Q: The target is a DUF2147 domain-containing protein from Gammaproteobacteria: MKMPLISTSLSVLCGLLLLTTAQAADPHSPVGQWKTIDDKSGKPKSIVQITEDNGILTGKIVELLEGAAEKTCSKCEGNLQDKPLVGMRILWDLKKDGDEWIDGKIFNPADGGTYTSKAKLSSNGKTLEVTGKWMFFSKQQQWQRVN

The starting antibody Fv is: VH: QVQLQQSGADLVRPGASVKLSCTASGFTFKDNFMHWVKQRPEQGLEWIGRIDPENGKTKYAPKFQDKATLTADTSSNTAYLQLSSLTSEDTAVYYCGRGNRAISWGQGTTLTVSS VL: DIVMTQSQKLMSTSVGDRVSITCKASQIVGRYVAWYQQKPGQSPKPLIYLASNRATGVPDRFTGSGSGTDFTLTINNVQSDDLADYFCLQAKYMPITFGAGTKLELK

Backbone model:
């Protein structure tokens, strides 16, 4: 964690705490937390945390919400069958190309499919359109920024 | 609501070419693979190919590589299937389909090649 | 090309019955199998994708199962509206290939 030279003084009002939270919001980056929506119910399904390492994006489920039908992956194959959804990596290998992040992978626990992925931010940075394509099929989702 | 509206039935002579159309609504056209399938009563369903409307890239079944040309126009949300050097074997119902999780089909276009 | 074999060409059943329609791939296709319903004069309607996921609007009495090479579509509590051809396809390898279909009829 790279801390600025800003004081850690306990006498600091909530202002310094506010300064540390300001570092998390970049409307031009997918890094942060995103709310996903269940297609059938329209209810929030999960919170996905997107992080970046050496320009590559990774996304993990960090919380399940009201619209989540299951807590484990019943549609998964092999050693992931019935594993917990919280902590599961579902988005990986995304690389920036212009105004998009491309050539990644997305796993959809609801159908058990893995797709080649790209992501595109809305102009205001509040919505992330995540597209998954596999040789013959595609799927699009709209994720809403939480922080 | 997702809809795929295909062009009407066509009657053509052997040796001609034909261009069938499939107009999409209710989804983001450029983000969805578009498929074409041939159906004949005795031979069943045969996959012709698919196109990615975003970039125009195609994949064809080997038997259709020299018969079919797939194109897409994102300004009109329309996918096209062109069939060349028509013979009686090209008489069939042709379906377009949206490749989203599963293939969702249009209503079909009947092509009759008559000598 | 991968051959998708539906060994049952015709099945006779009664309203309320449970029927199972099978599909066998000539090589391993994992879960990349879908099931379709087609009524005379109509386009195919998706039922199942990725072996076991119901398509939008499909009643839960339709279920899909299988992985690898052997796949089954099960229809519980058959209704008269279920009279149709049912076919599988595989989408693991190019080209997409289809089963020849199983016709479901009453009686």
């Amino acid at each position: 964690m790279k801390m600025p030279l800003i004081s850690t003084s306990l006498s600091v009002l909530c202002g310094l705490l506010l300064l540390t939270t300001a570092q998390a919001a970049d409307p031009h980056s997918p890094v942060g937390q995103w709310k996903t929506i269940d297609d059938k119910s329209g209810k929030p399904k999960s919170i996905v945390q997107i992080t970046e390492d050496n320009g590559i994006l990774t996304g993990k489920i960090v919380e399940l919400l009201e619209g989540a039908a299951e807590k484990t992956c019943s549609k998964c194959e092999g050693n992931l069958q019935d594993k917990p959804l919280v902590g599961m990596r579902i988005l990986w290998d995304l690389k920036k190309d212009g105004d998009e992040w491309i050539d990644g992978k997305i796993f959809n626990p609801a159908d058990g499919g893995t797709y080649t992925s790209k992501a595109k931010l809305s102009s205001n940075g509040k919505t992330l359109e995540v597209t998954g394509k596999w040789m013959f099929f595609s799927k699009q989702q709209q994720w809403q920024r939480v922080n | 609501q997702v809809q795929l509206q295909q062009s009407g039935a066509d009657l053509v002579r052997p040796g001609a070419s034909v261009k069938l159309s499939c107009t999409a609504s209710g989804f983001t056209f450029k983000d969805n693979f578009m498929h074409w399938v041939k159906q004949r009563p005795e031979q069943g369903l045969e996959w012709i190919g698919r196109i990615d409307p975003e970039n125009g890239k195609t994949k064809y079944a080997p038997k259709f590589q020299d018969k079919a040309t797939l194109t897409a126009d994102t300004s009109s949300n329309t996918a096209y299937l062109q069939l060349s050097s028509l013979t009686s074997e090209d008489t069939a119902v042709y379906y377009c389909g949206r490749g989203n999780r599963a293939i969702s089909w249009g209503q079909g276009t009947t092509l009759t090649v008559s000598s | 090309d991968i051959v998708m074999t539906q060994s049952q060409k015709l099945m006779s059943t009664s309203v309320g019955d449970r029927v199972s329609i099978t599909c066998k791939a000539s090589q391993i296709v994992g879960r990349y199998v879908a099931w379709y319903q087609q009524k005379p004069g109509q386009s195919p309607k998706p039922l199942i994708y990725l072996a076991s996921n119901r398509a939008t609007g499909v009643p839960d009495r339709f279920t899909g199962s299988g992985s690898g090479t052997d796949f089954t579509l099960t229809i519980n509590n058959v209704q008269s509206d279920d009279l149709a051809d049912y076919f599988c396809l595989q989408a693991k390898y190019m080209p997409i290939t289809f089963g020849a279909g199983t016709k479901l009829e009453l009686k």

How does it sit?

A: Every structure and binding effect here is a computational judgment from a predicted interface, not a measurement. Numbering is sequential along each chain; binder residues carry VH or VL, and the rest are the target's.

The Fv surrounds the stretch from K133 to Q140. F136 nestles among VH F33, VH H35, VH W47, VL A91, VL M94 and VL I96. VH D52 and VH E54 pair with K133, while VH D31 lies near another acid, E129.

Q: What does VH F33->Y + VL Y49->F do?

A: The modelled interaction is about unchanged, so the start remains the reference, the design each step builds on. In CDR-H1, either ring lies against K133 and M135 through F137. The VL framework swap gives up contact with D111, with no evident net cost.

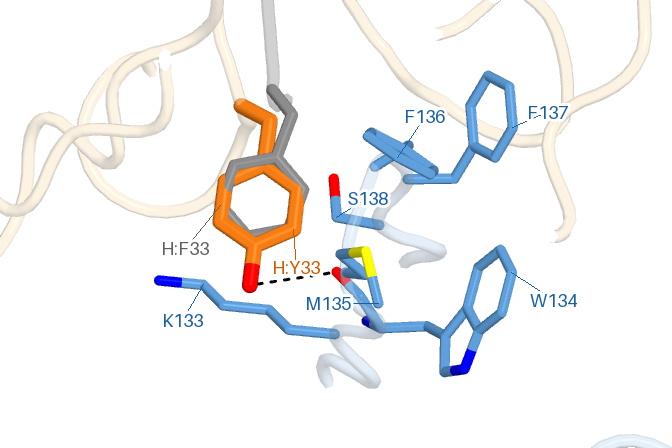
VH F33->Y beside K133 through S138, with the old side chain gray, the new one orange and target residues blue. The close-ups each come from a single predicted structure, whose polar contacts are dashed; some don't hold up in repeat predictions, and the text doesn't count them.

Q: And VH R50->Y?

A: It is expected to be a weaker binder. This CDR-H2 arginine hydrogen-bonds to the backbone of loop residue M135. Tyrosine may not reproduce that bond, though the variant cannot be placed reliably.

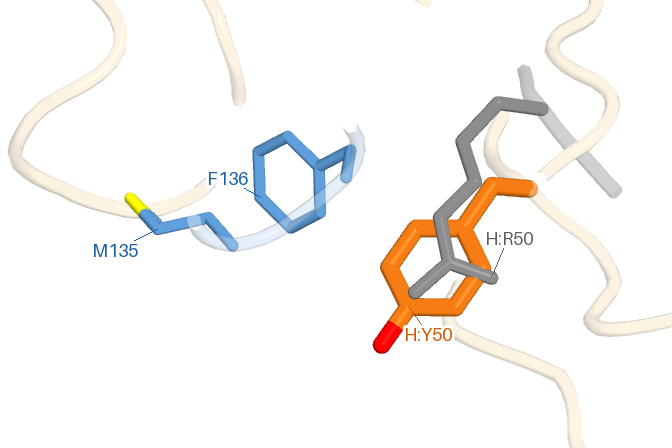
VH R50->Y near M135 and F136.

Q: What about VH R50->Q?

A: That is also computed to be unfavorable, with an uncertain pose. Glutamine can donate hydrogen bonds but is shorter and neutral, so arginine's reach or charge may matter.

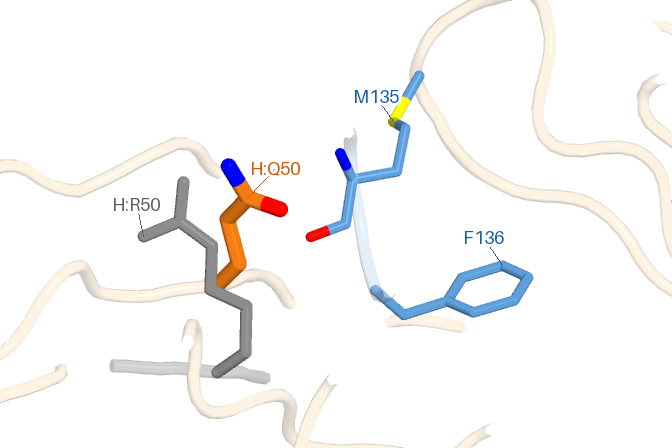
VH R50->Q near M135 and F136.

Q: VH F33->G + VH R101->Y?

A: The modelled interaction gets weaker. Glycine removes a central ring, and the CDR-H3 swap removes the charge that pairs with D39. The new contacts are unclear, and neither swap can be blamed alone.

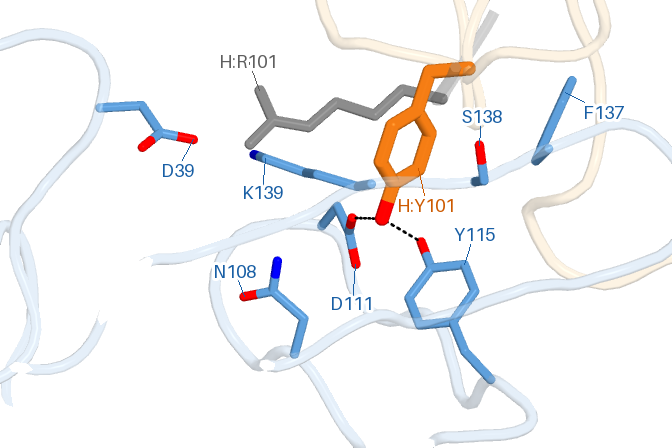
VH R101->Y with D39, D111, Y115 and K139.

Q: How does VH N32->I + VL N53->F fare?

A: It is computed to be unfavorable. VH N32 only grazes S138 and Q140, but VL N53, in CDR-L2, hydrogen-bonds to K75 and the D111 backbone. A phenyl ring cannot do that, a possible explanation in the absence of a dependable structure.

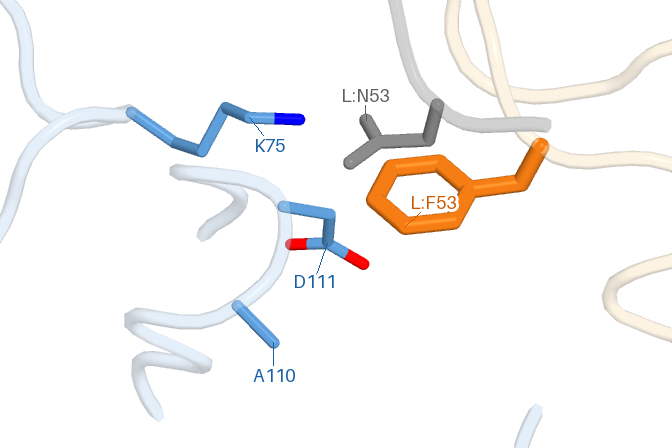
VL N53->F near K75, A110 and D111.

Q: VH F33->L + VH I103->V?

A: This is expected to be a weaker binder, so the start is still the reference. Both original residues touch F137, and shrinking them together may loosen that packing, but the variant's placement is unresolved.

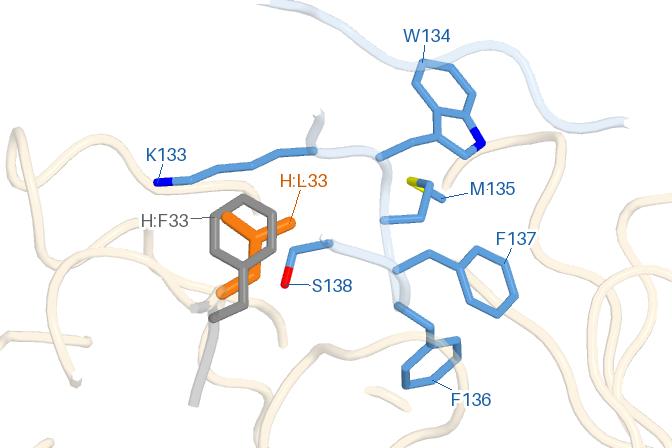
VH F33->L beside K133 through S138.

Q: What comes of VH N32->F + VH R101->Y?

A: The modelled interaction gets stronger, and this becomes the reference. VH F32 rests against S138 and Q140, which asparagine hardly reaches. VH Y101 trades the D39 salt bridge for hydrogen bonds to D111 and Y115 and packing against F137, also removing a positive charge beside K139. Either swap could carry the gain.

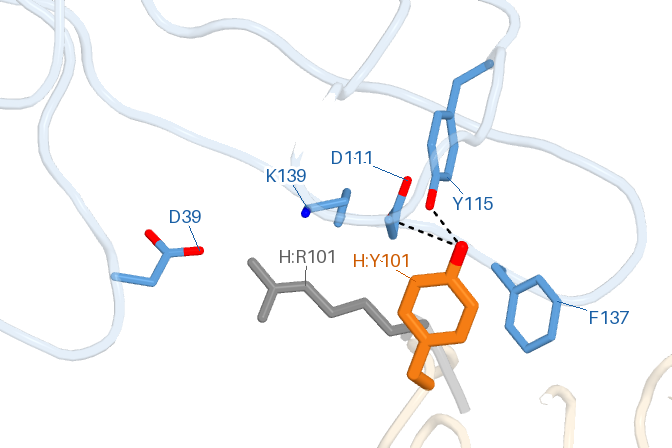
VH R101->Y among D39, D111, Y115, F137 and K139.

Q: From there, VH F33->H + VL Y93->V?

A: That is computed to be strongly unfavorable. VH F33 now lines K133 and M135 through S138, whereas VL Y93, in CDR-L3, only brushes F136. Polar histidine may suit this greasy patch poorly, but no trustworthy pose confirms it.

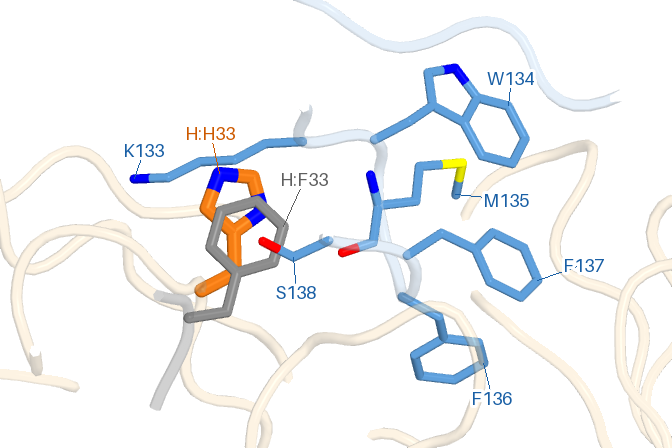
VH F33->H beside K133 through S138.

Q: VH F33->W + VH Y101->V?

A: It is expected to be a much weaker binder. The geometry is uncertain, but tryptophan may crowd the patch, and valine cannot keep tyrosine's hydrogen bonds to D111 and Y115.

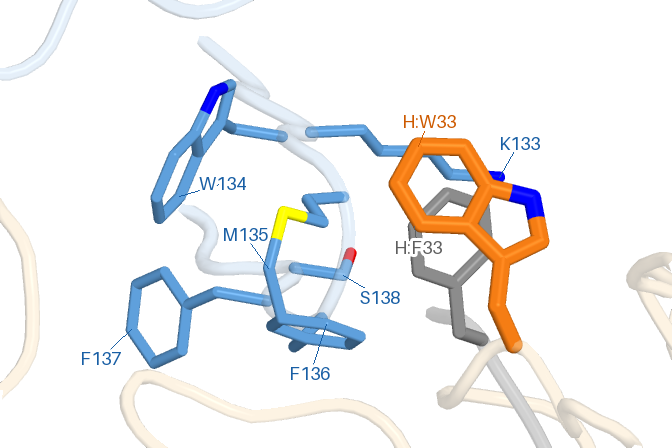
VH F33->W beside K133 through S138.

Q: What about VH D31->N + VL R31->Y?

A: The modelled interaction gets much stronger, and both swaps enter the reference. In CDR-H1, aspartate pairs with K118 but sits near E129; neutral asparagine hydrogen-bonds to both, plus T131 and Q140, all strand residues. In CDR-L1, arginine sits near positive K75, whereas tyrosine lies against K75 and D111 and bonds to the D111 backbone. Each swap plausibly relieves repulsion, though their shares cannot be separated.

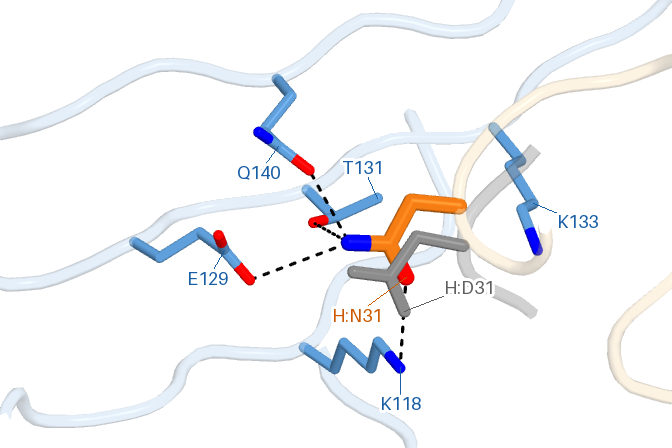
VH D31->N among K118, E129, T131 and Q140.

Q: VL Y49->R + VL I96->T?

A: This step is computed to be strongly unfavorable. Tyrosine scarcely meets K40, and arginine brings a like charge close to it. In CDR-L3, threonine still touches F136 but offers less nonpolar surface. Both effects may hurt, and VL Y31 also loses its D111 contacts.

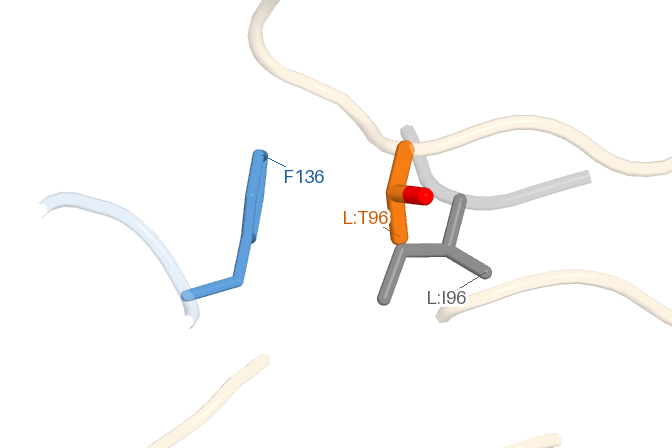
VL I96->T against F136.

Q: And VH F33->L alone?

A: Predicted binding stays about level, and the reference stands. Leucine keeps the packing against K133, F136, F137 and S138 and the backbone hydrogen bond to S138, so an aromatic ring seems unnecessary here.

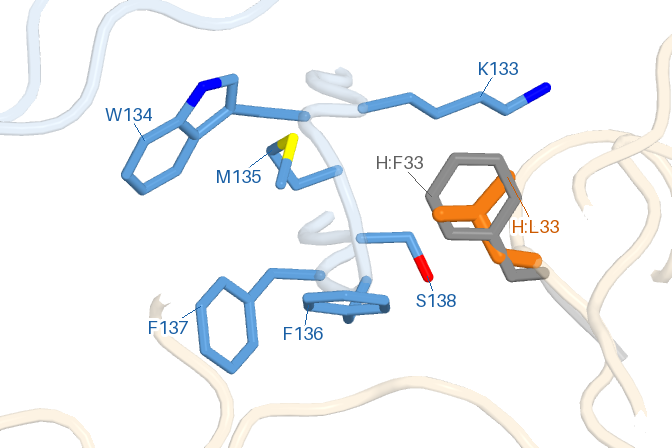
VH F33->L beside K133 through S138.

Q: How about VH E54->Q + VL Y32->W?

A: The modelled interaction gets weaker. In CDR-H2, salt bridges to K118 and K133 give way to a hydrogen bond to K118. In CDR-L1, tryptophan keeps touching W134 and F137 but leans on D111 instead of bonding to its backbone. The lost charge is a plausible cause, though it is not isolated.

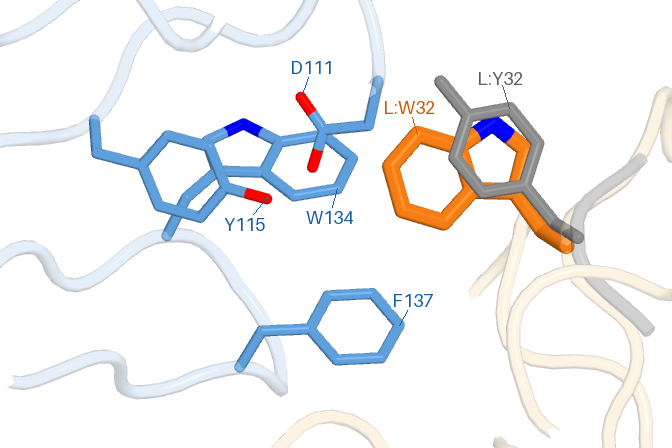
VL Y32->W among D111, Y115, W134 and F137.

Q: VL Y32->F?

A: It is expected to be a stronger binder and becomes the reference. Phenylalanine also replaces the D111 backbone bond with packing, and stays against W134 and F137. Perhaps a hydroxyl costs more to bury here than its bond repays. The contacts alone don't explain the gain, especially as VL Y31 lets go of D111.

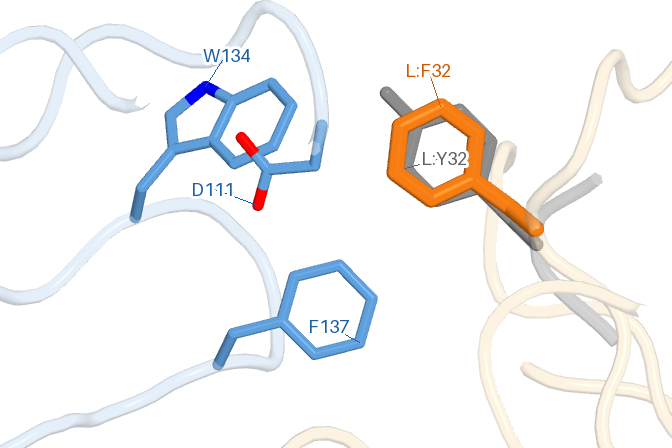
VL Y32->F among D111, W134 and F137.

Q: What does VH D52->E + VL Y31->L do?

A: It is computed to be unfavorable. The CDR-H2 acid still pairs with K133, and leucine still touches K75. Elsewhere, VH K30 loses its backbone bond to K133 and VH Y101 its contact with K139, hinting at a shifted fit.

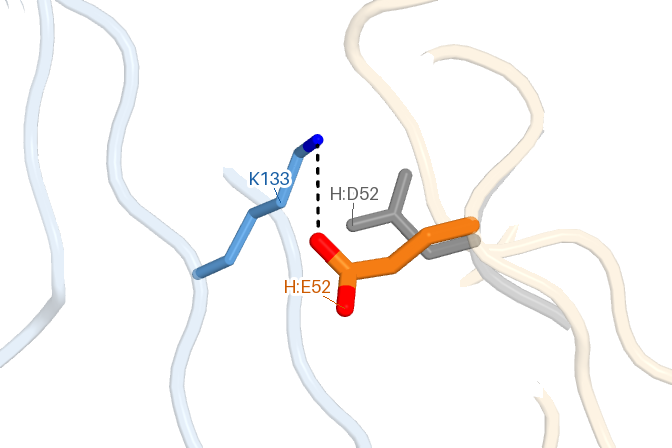
VH D52->E beside K133.

Q: VH D52->F + VL M94->E?

A: The modelled interaction gets much weaker. Phenylalanine cannot keep the K133 salt bridge, and glutamate puts charge where the CDR-L3 methionine touches F136. Either could be costly, though the new arrangement is uncertain.

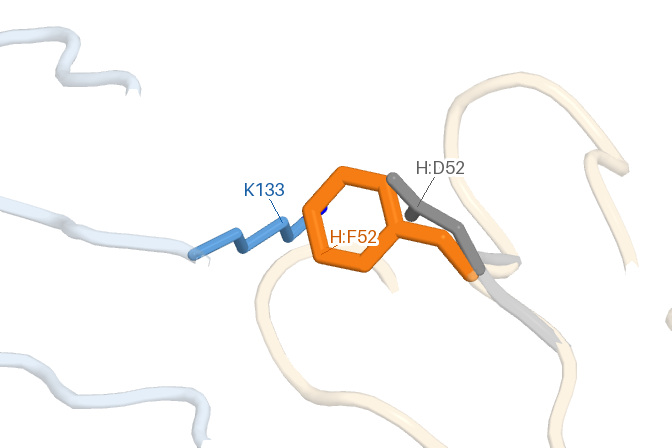
VH D52->F beside K133, with the variant laid onto the earlier design's pose.

Q: VH F33->L + VH N100->D?

A: This is computed to be favorable and becomes the reference. Leucine preserves phenylalanine's contacts, and in CDR-H3 aspartate, like asparagine, only skims F137, S138 and K139. Leucine alone makes little difference in an earlier reference, which points to aspartate or the combination. Longer-range attraction to K139 is conceivable, but no new contact explains the result.

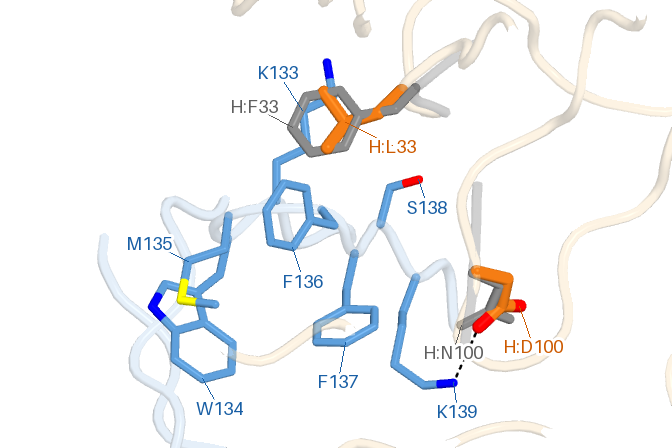
VH F33->L + VH N100->D beside K133 through K139.

Q: Which design is best overall?

A: That one, expected to be a much stronger binder than the start. It carries VH D31->N + VH N32->F + VH F33->L + VH N100->D + VH R101->Y + VL R31->Y + VL Y32->F.

Its sequence is: VH: QVQLQQSGADLVRPGASVKLSCTASGFTFKNFLMHWVKQRPEQGLEWIGRIDPENGKTKYAPKFQDKATLTADTSSNTAYLQLSSLTSEDTAVYYCGRGDYAISWGQGTTLTVSS VL: DIVMTQSQKLMSTSVGDRVSITCKASQIVGYFVAWYQQKPGQSPKPLIYLASNRATGVPDRFTGSGSGTDFTLTINNVQSDDLADYFCLQAKYMPITFGAGTKLELK

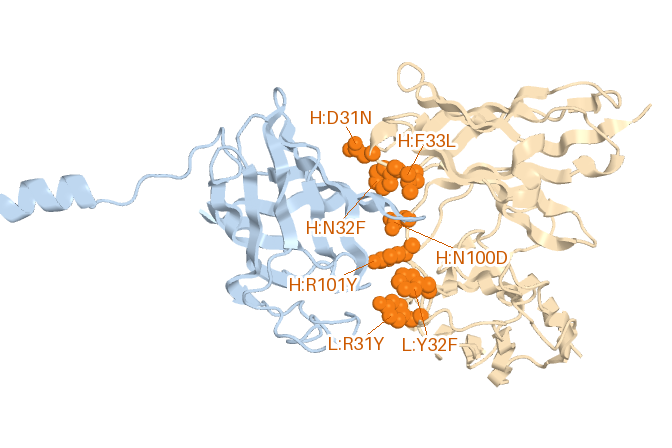
The final complex, with the target pale blue, the binder pale orange and side chains that differ from the start as orange spheres.

Q: So what does this target want from a binder?

A: The predictions favor a nonpolar cradle for W134, F136 and F137, built from VL F32, VL M94, VL I96, VH W47 and VH L33, where phenylalanine or tyrosine also serves. Around it they favor VH R50 reaching the M135 backbone, the acids VH D52 and VH E54 facing lysines, and neutral VH N31 between K118 and E129. Aromatics fill out the rim: VH F32 by Q140, VH Y101 by D111 and VL Y31 by K75.

They disfavor like charges near K40, K75 or E129, polar side chains against F136, and glycine, histidine or tryptophan at VH position 33. Most of these preferences come from paired swaps, so they are less certain for any single residue.